A nanobody against a deazaflavin-dependent oxidoreductase from Actinoplanes

A tyrosine on a beta strand was the landmark of this site on the deazaflavin-dependent oxidoreductase, a nitroreductase-family protein from Actinoplanes. Around it lay a neighbouring strand carrying a glutamine, several loops and two helical stretches. All structures and outcomes here were computed predictions rather than experimental measurements.

Target sequence: MSASERTHRHEAVRQFTKHVLNPAMRKVAGRRHWYAAALHHIGRTSGRAYLTPVVAEPVPGGFIIPMPYGTGVDWLGNLRAAGRGTIDLHGRRSTITGFQVIGPDVALPRVRPARRRVWRRLNVKEFLYADAVQDS

Starting nanobody: DVQLVESGGGLVQPGGSLRLSCAASESIFRIYSLAWYRQGPGEQRELVAVISSRGNPLYADSVKGRFTISRDNAKNMVYLLMSNLRPEDTAVYYCNRGLAAPWGQGTQVTVSS

The predicted pose of the binder on its target:
């Protein structure tokens, strides 16, 4: 990996951390007027409930969630183990399942132009596609 | 254990068509998005198309307009209809629910004149 590629990856991680993973975000994620979603997942070892703020782009049938840290994050492991999770976005709760890691060539055409430009500029390489089941 | 079975591969000429089939267990079919991946000679496995449990498709740019993913809920089948095939579509094709699920044997598609 070239120095330029490392710099872009570090910037993507820094932006994600700054806007999504800070502790205050857990208090506002998923709210009606806030941009970040609240991803609820169950610890695969502990059995405990966790909440992770994520950016989630609604698309027909589900959500696309950027993964600037790659696929080794705990919340993806927990979703894999449970086979489902819950996402709160803009005050609406959805059950999610059918998790697929997709690349930018599949993800970006489905994403709003403003977010597409940001994620392309930050060189995000991996995205989670999640199928949404409407609230029953 | 054996949850997804790929079939329908073969040898075709450029411009030809082929339909791949993925037989799924009822529990997998009902819950998961199912996807076709492919791995060409010396290449990494790449996503080709996804279909959600509700039937919503997503495609890689390289196949959009040429490939169609679909599902048959009565038979628990997912299909990949490949049209206007090109030599670069040559690969072993795999059906998978993703998220580190085990890979099947796949089905070989060879496009050559």
């Amino acid at each position: 990996m070239s120095a330029s590629e490392r710099t872009h990856r570090h910037e993507a991680v820094r932006q994600f951390t700054k806007h999504v993973l800070n502790p205050a975000m857990r208090k506002v994620a998923g709210r009606r007027h806030w941009y970040a979603a609240a991803l609820h997942h169950i610890g695969r070892t502990s059995g405990r409930a966790y909440l992770t703020p994520v950016v989630a782009e609604p698309v027909p049938g589900g959500f696309i969630i950027p993964m600037p840290y790659g696929t080794g994050v705990d919340w993806l492991g927990n979703l894999r183990a449970a086979g489902r999770g819950t996402i709160d976005l803009h005050g609406r709760r959805s059950t999610i399942t059918g998790f697929q890691v997709i690349g930018p060539d599949v993800a970006l055409p489905r994403v709003r132009p403003a977010r597409r430009r940001v994620w392309r500029r930050l060189n995000v390489k991996e995205f989670l596609y999640a199928d949404a089941v409407q609230d029953s | 254990d054996v949850q997804l079975v790929e079939s329908g591969g073969g040898l075709v000429q450029p411009g030809g068509s082929l339909r791949l089939s993925c037989a799924a267990s009822e529990s997998i079919f009902r819950i998961y998005s199912l996807a076709w991946y492919r791995q060409g000679p010396g290449e990494q496995r790449e996503l080709v198309a996804v279909i959600s449990s509700r039937g919503n498709p997503l495609y890689a740019d390289s196949v959009k307009g040429r490939f169609t993913i679909s599902r048959d809920n009565a038979k628990n089948m997912v299909y990949l209809l490949m049209s206007n095939l090109r030599p670069e579509d040559t690969a072993v094709y795999y059906c998978n629910r993703g998220l580190a699920a085990p890979w099947g044997q796949g089905t070989q598609v060879t496009v050559s004149s």

Residues were numbered sequentially along each chain, without an antibody numbering scheme. At the start, the nanobody's S33, V50, S52 and L58 surrounded the target's tyrosine, Y129. Nanobody Y37, N96 and R97 formed hydrogen bonds to target Q100, while nanobody L99 lay against target L76, R80 and F99. Each trial made replacements in the running best and was compared with it.

Trial 1 combined A35T in CDR1 with R54Q in CDR2 and was strongly disfavored by the calculation. Nanobody A35 had only grazed target Q100, and R54 had formed a hydrogen bond to the backbone of target A132. The variant could not be placed reliably on the target, so there were no new contacts to read, and the two effects could not be separated.

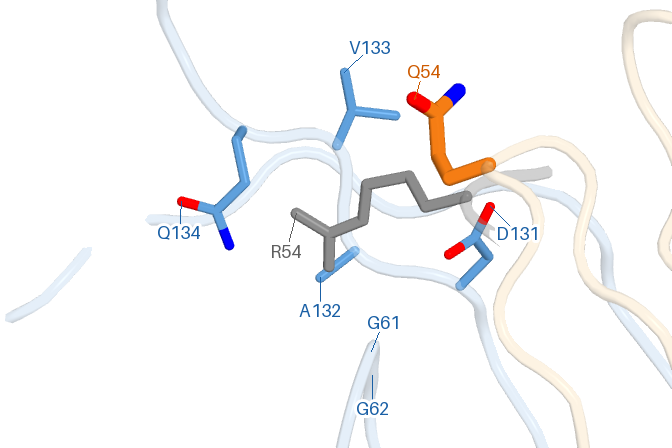
R54Q near target D131, A132, V133 and Q134, with the old side chain gray, the new one orange and the target's residues blue. Throughout, dashed lines are the polar contacts of just the one model drawn; some don't hold up in repeat predictions, and the text doesn't count them.

Trial 2 tested A35E, and the predicted effect was strongly negative. Again no dependable binding mode emerged. Alanine's methyl group had just reached target Q100, and a longer, charged glutamate probably lacked the room or the water it needed there.

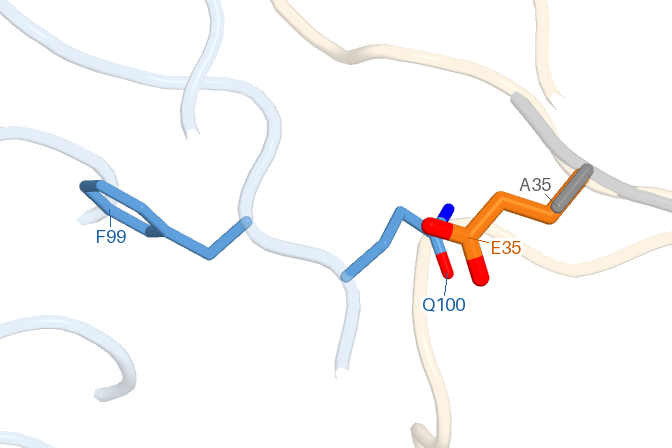
A35E near target F99 and Q100, with the variant laid onto the earlier design's pose.

In trial 3, the CDR1 pair I31R and Y32T was predicted to be advantageous. Nanobody R31 only brushed target T97, as the isoleucine had. Y32 had rested against target G98, whereas the smaller threonine made only light contact with G98 and D131. Elsewhere, nanobody A100 gained a contact with target R80. The local contacts did not explain the improvement, and neither replacement could be credited alone. Both entered the running best.

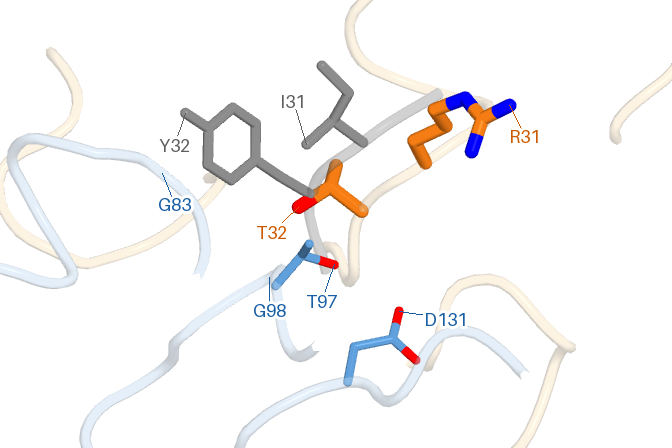
I31R and Y32T near target T97, G98 and D131.

Trial 4 introduced N56F in CDR2, and the variant was predicted to bind more tightly. Asparagine had met target P60, and phenylalanine covered both P60 and G61. An aromatic face suits a proline ring and the exposed backbone of a glycine, which may explain the gain. Nanobody S52 also regained contact with target Y129, although nanobody D61 came near the like charge of target D105. F56 was carried forward.

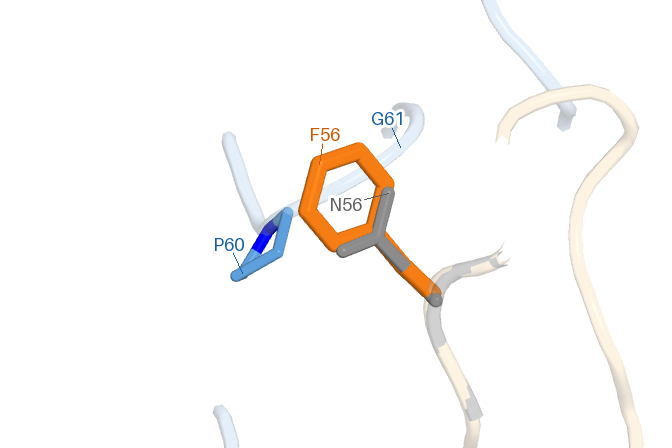
N56F beside target P60 and G61.

For trial 5, L58V in CDR2, the calculation was strongly unfavorable. Leucine had spanned target V106, R110 and Y129, while the shorter valine kept the first two and lost the tyrosine. Nanobody S52 lost Y129 as well, and S33 lost its close fit against target G98 and its hydrogen bond to target Q100. Leucine's reach seemed to help seat the surrounding interface.

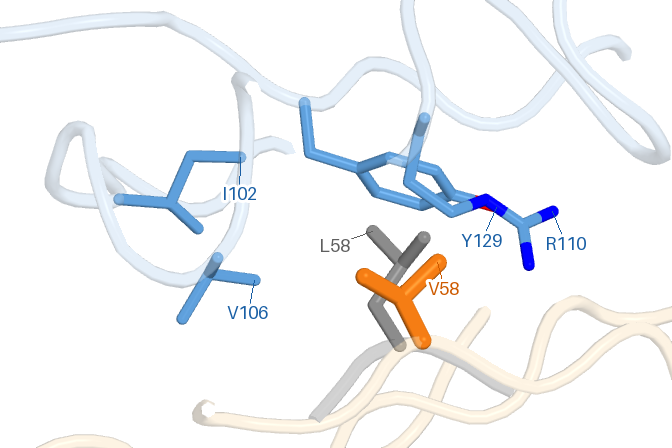
L58V among target I102, V106, R110 and Y129.

Trial 6 paired L58F with N96W in CDR3 and was predicted to be very damaging. No trustworthy complex was obtained. Nanobody L58 had fitted between target V106, R110 and Y129, and N96 had made a backbone hydrogen bond with target Q100. Either ring might have crowded its surroundings, but the pair did not show which.

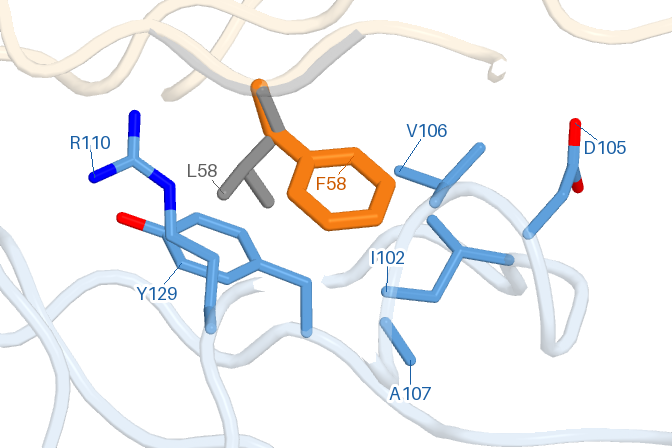
L58F near target V106, R110 and Y129, with the variant laid onto the earlier design's pose.

R97Y in CDR3, trial 7, was predicted to be tolerated, with essentially no change. The arginine's backbone hydrogen bond to target Q100 gave way to faint contacts with target F99 and Q100. Neither that bond nor the positive charge appeared essential. The running best kept R97.

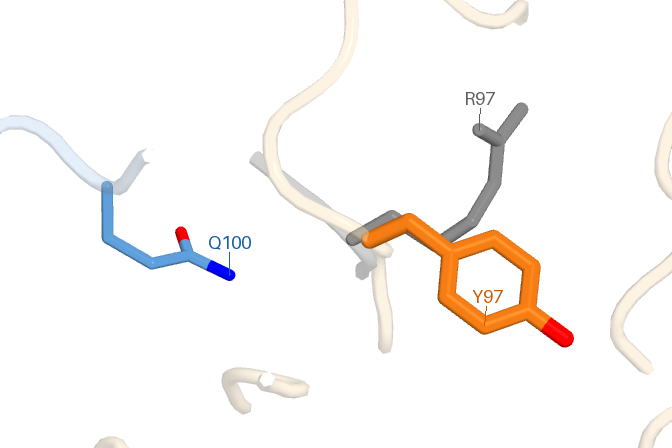
R97Y beside target Q100.

Trial 8 made P57K in CDR2, and its predicted effect was neutral. Lysine kept the backbone hydrogen bond to target R110 that proline had made, as could be expected of a bond that does not use the side chain. Nanobody F56 added contacts with target V59 and Y129 without a net benefit. P57 stayed.

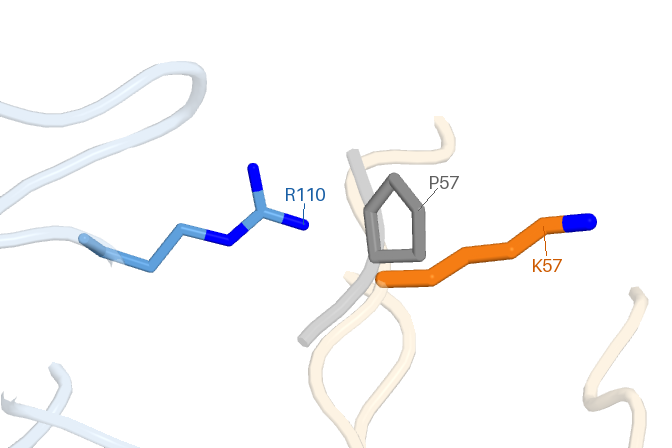
P57K beside target R110.

Trial 9, S52G in CDR2, was favored by the calculation. Serine had sat against target Y129, whereas glycine only skimmed Y129 and D131. Nanobody S33 now met Y129, and F56 reached both Y129 and target V59. Removing a side chain may have let its neighbours close around the tyrosine, although the same F56 contacts had brought no gain in trial 8 and were unlikely to be the whole reason. G52 joined the running best.

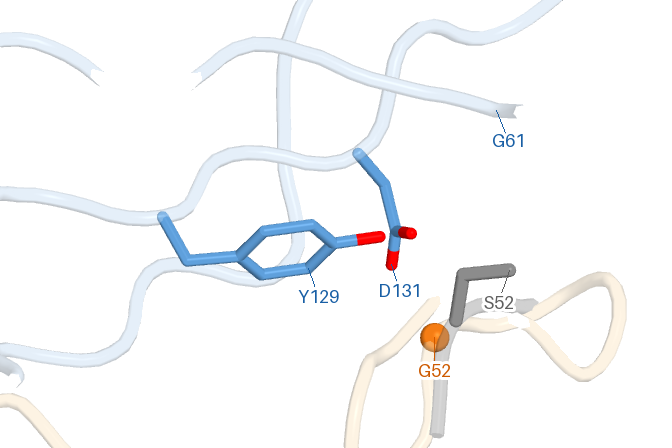
S52G near target G61, Y129 and D131.

With L99P in CDR3, trial 10 was predicted to bind more weakly. Leucine had bridged target L76, R80 and F99, but proline kept only a slight contact with R80. Nanobody V50 also lost its contacts with target Q100 and Y129. Proline probably fell short of this largely hydrophobic patch and may also have constrained the loop.

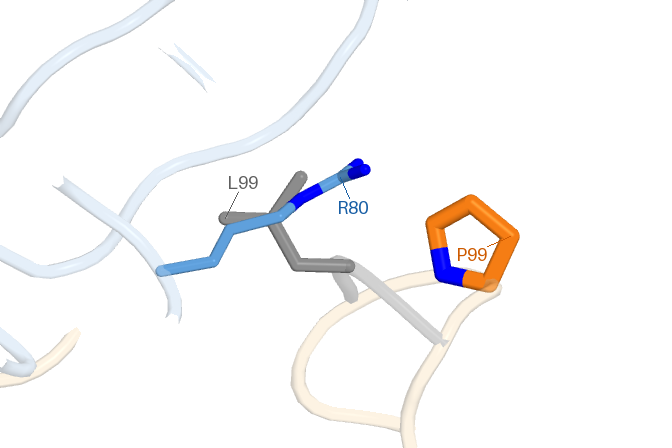
L99P near target R80, with the old binder laid onto the new pose.

Trial 11 tried A35H, which the calculation heavily disfavored. Where alanine had lightly met target Q100, histidine left the nanobody without a reliable placement. Threonine, glutamate and histidine differ in chemistry but are all larger than alanine, so lack of space was a plausible common cause, though threonine had not been tested alone.

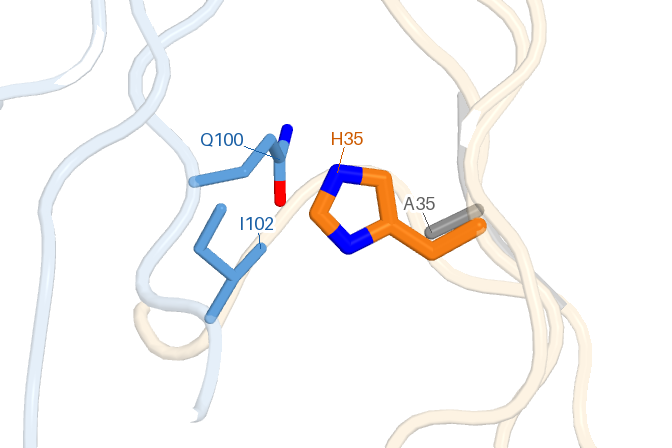
A35H near target Q100 and I102.

Trial 12 combined R54W and R97M, and the predicted effect was negative. By then nanobody R54 only skirted target A132, V133 and Q134. Tryptophan lay against target G61 and formed a hydrogen bond to the A132 backbone, while methionine preserved the backbone bond from position 97 to target Q100. However, nanobody F56 lost target Y129. The new contacts may have come at the expense of that one, but neither replacement was isolated.

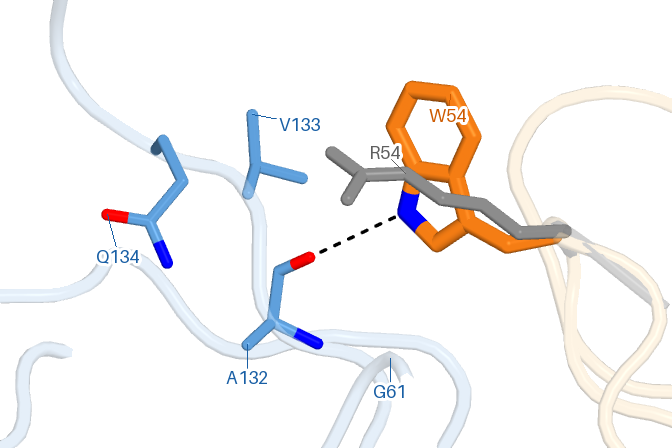
R54W near target G61, A132, V133 and Q134.

In trial 13, L99W was predicted to be damaging. Of leucine's partners, tryptophan retained target R80 and lost target L76 and F99, and nanobody F56 again came away from target Y129. Since both the compact proline and the bulky tryptophan lost the same hydrophobic partners, this patch appeared to depend on leucine's shape.

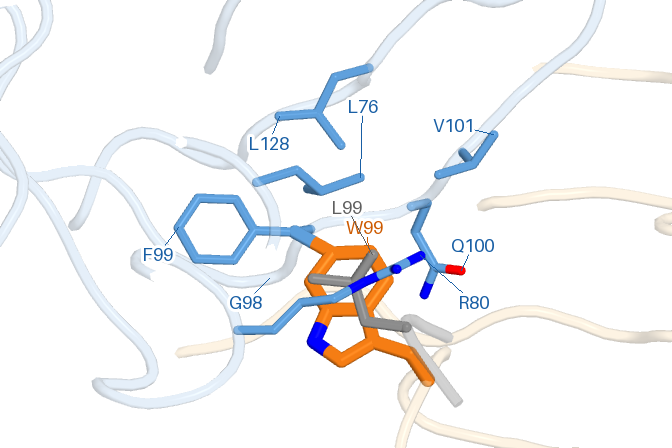
L99W among target L76, R80, F99 and Q100.

Trial 14 brought together S33K in CDR1 and R97G, and the variant was predicted to bind much more weakly. It yielded no credible arrangement on the target. Nanobody S33 had formed hydrogen bonds with target Q100 and the G98 backbone, bonded to target D131 through its own backbone, and touched Y129. R97 had offered a backbone bond to Q100. A long lysine could hardly have reproduced serine's close network, but glycine might also have loosened CDR3, so the cause stayed open.

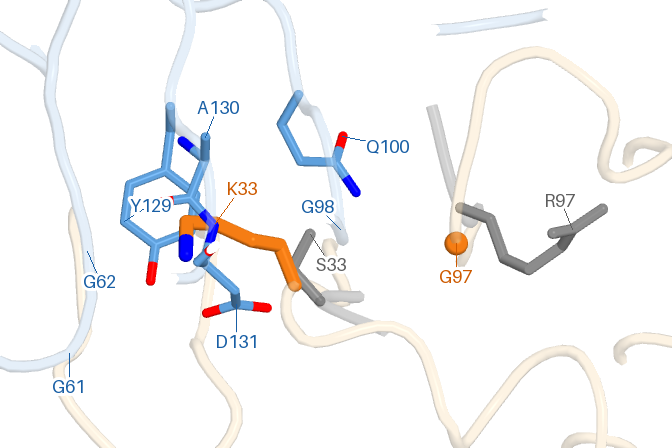
S33K and R97G near target G98, Q100, Y129 and D131, with the variant laid onto the earlier design's pose.

The replacement in trial 15 was V50Y in CDR2, with a sharply negative predicted effect. Valine had nestled against target Q100 and Y129, and with tyrosine the complex could not be modelled with confidence. The space by those two side chains was probably too tight for an aromatic ring.

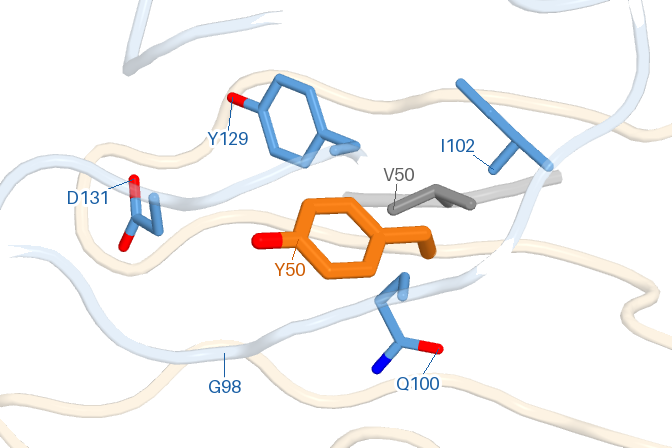
V50Y near target Q100, I102 and Y129.

Trial 16 made G52T and F56N and was strongly disfavored by the calculation. Threonine pressed against target Y129, which glycine had only skimmed. Phenylalanine had covered target V59, P60, R110 and Y129, whereas asparagine merely brushed P60 and G61. Nanobody S33 lost its bond to target Q100, L47 lost target V106, and V50 lost Y129. The result agreed with trials 4 and 9, although the share of each replacement was unknown.

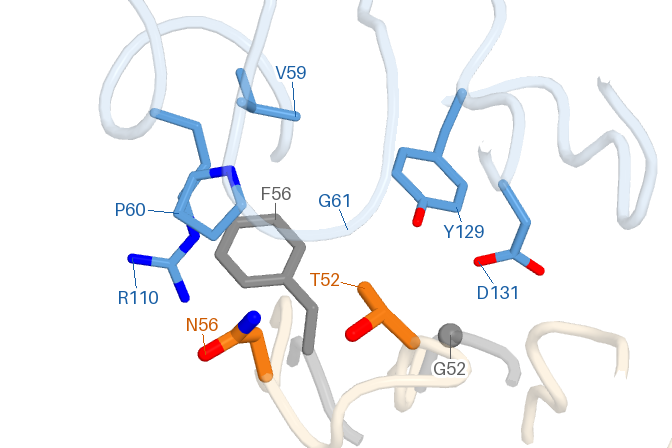
F56N and G52T near target V59, P60, R110 and Y129.

In trial 17, G98L in the nanobody's CDR3 was predicted to be severely damaging. The glycine had made only glancing contact with target F99 and Q100, and the variant had no well-defined position on the target. Leucine may have collided with the target or prevented a backbone shape that glycine allowed.

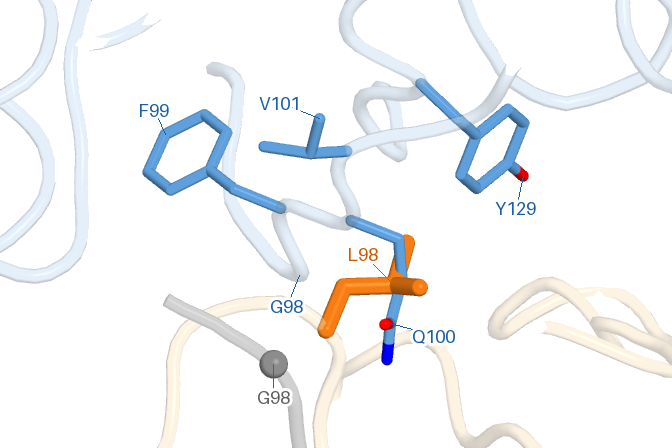
The nanobody's G98L near target F99, Q100 and V101, with the variant laid onto the earlier design's pose.

Trial 18 tested N96T, which was predicted to be tolerated without improvement. Position 96 exchanged its backbone hydrogen bond to target Q100 for a light contact, and nanobody Y37 lost its bond to Q100 too. These bonds apparently mattered little to the outcome. N96 was retained.

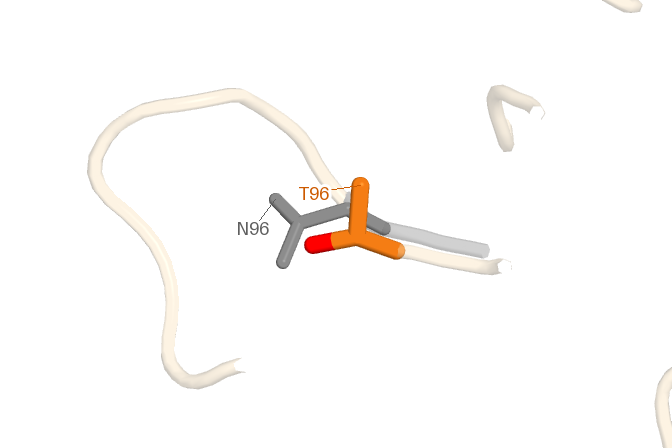
N96T, with no target residue close enough to be drawn.

The best design overall was the one from trial 9, carrying I31R, Y32T, S52G and N56F. Its interface was modelled with confidence, and it was strongly favored over the starting nanobody by the calculation.

Final nanobody: DVQLVESGGGLVQPGGSLRLSCAASESIFRRTSLAWYRQGPGEQRELVAVIGSRGFPLYADSVKGRFTISRDNAKNMVYLLMSNLRPEDTAVYYCNRGLAAPWGQGTQVTVSS

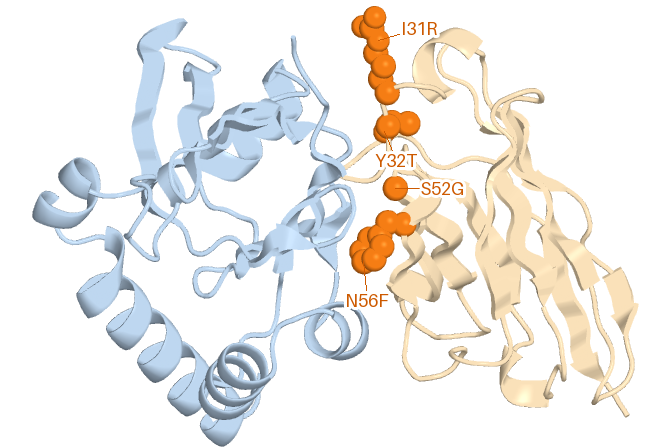
The whole final complex, with the target pale blue, the nanobody pale orange and the side chains that differ from the start shown as orange spheres.

Taken together, the predictions favored a close fit around target Y129. On the nanobody this meant a compact valine at 50, glycine at 52, phenylalanine at 56 covering target V59 and P60, and leucine at 58 reaching from target V106 and R110 to the tyrosine. Nanobody S33 supplied a small hydrogen-bonding side chain among target G98, Q100 and D131, though it was never varied alone. At the second patch, target L76, R80 and F99, the predictions preferred leucine at nanobody position 99 to proline or tryptophan. Arginine at 31 and threonine at 32 were favored as a pair.

The predictions argued against enlarging nanobody A35, V50 or G98 and against shortening L58. Nanobody positions 57, 96 and 97, which bonded to the target through their backbone, each accepted a different side chain without predicted gain. Light contact alone was a poor guide to such freedom, since nanobody A35 and G98 hardly met the target and yet replacing either was strongly disfavored.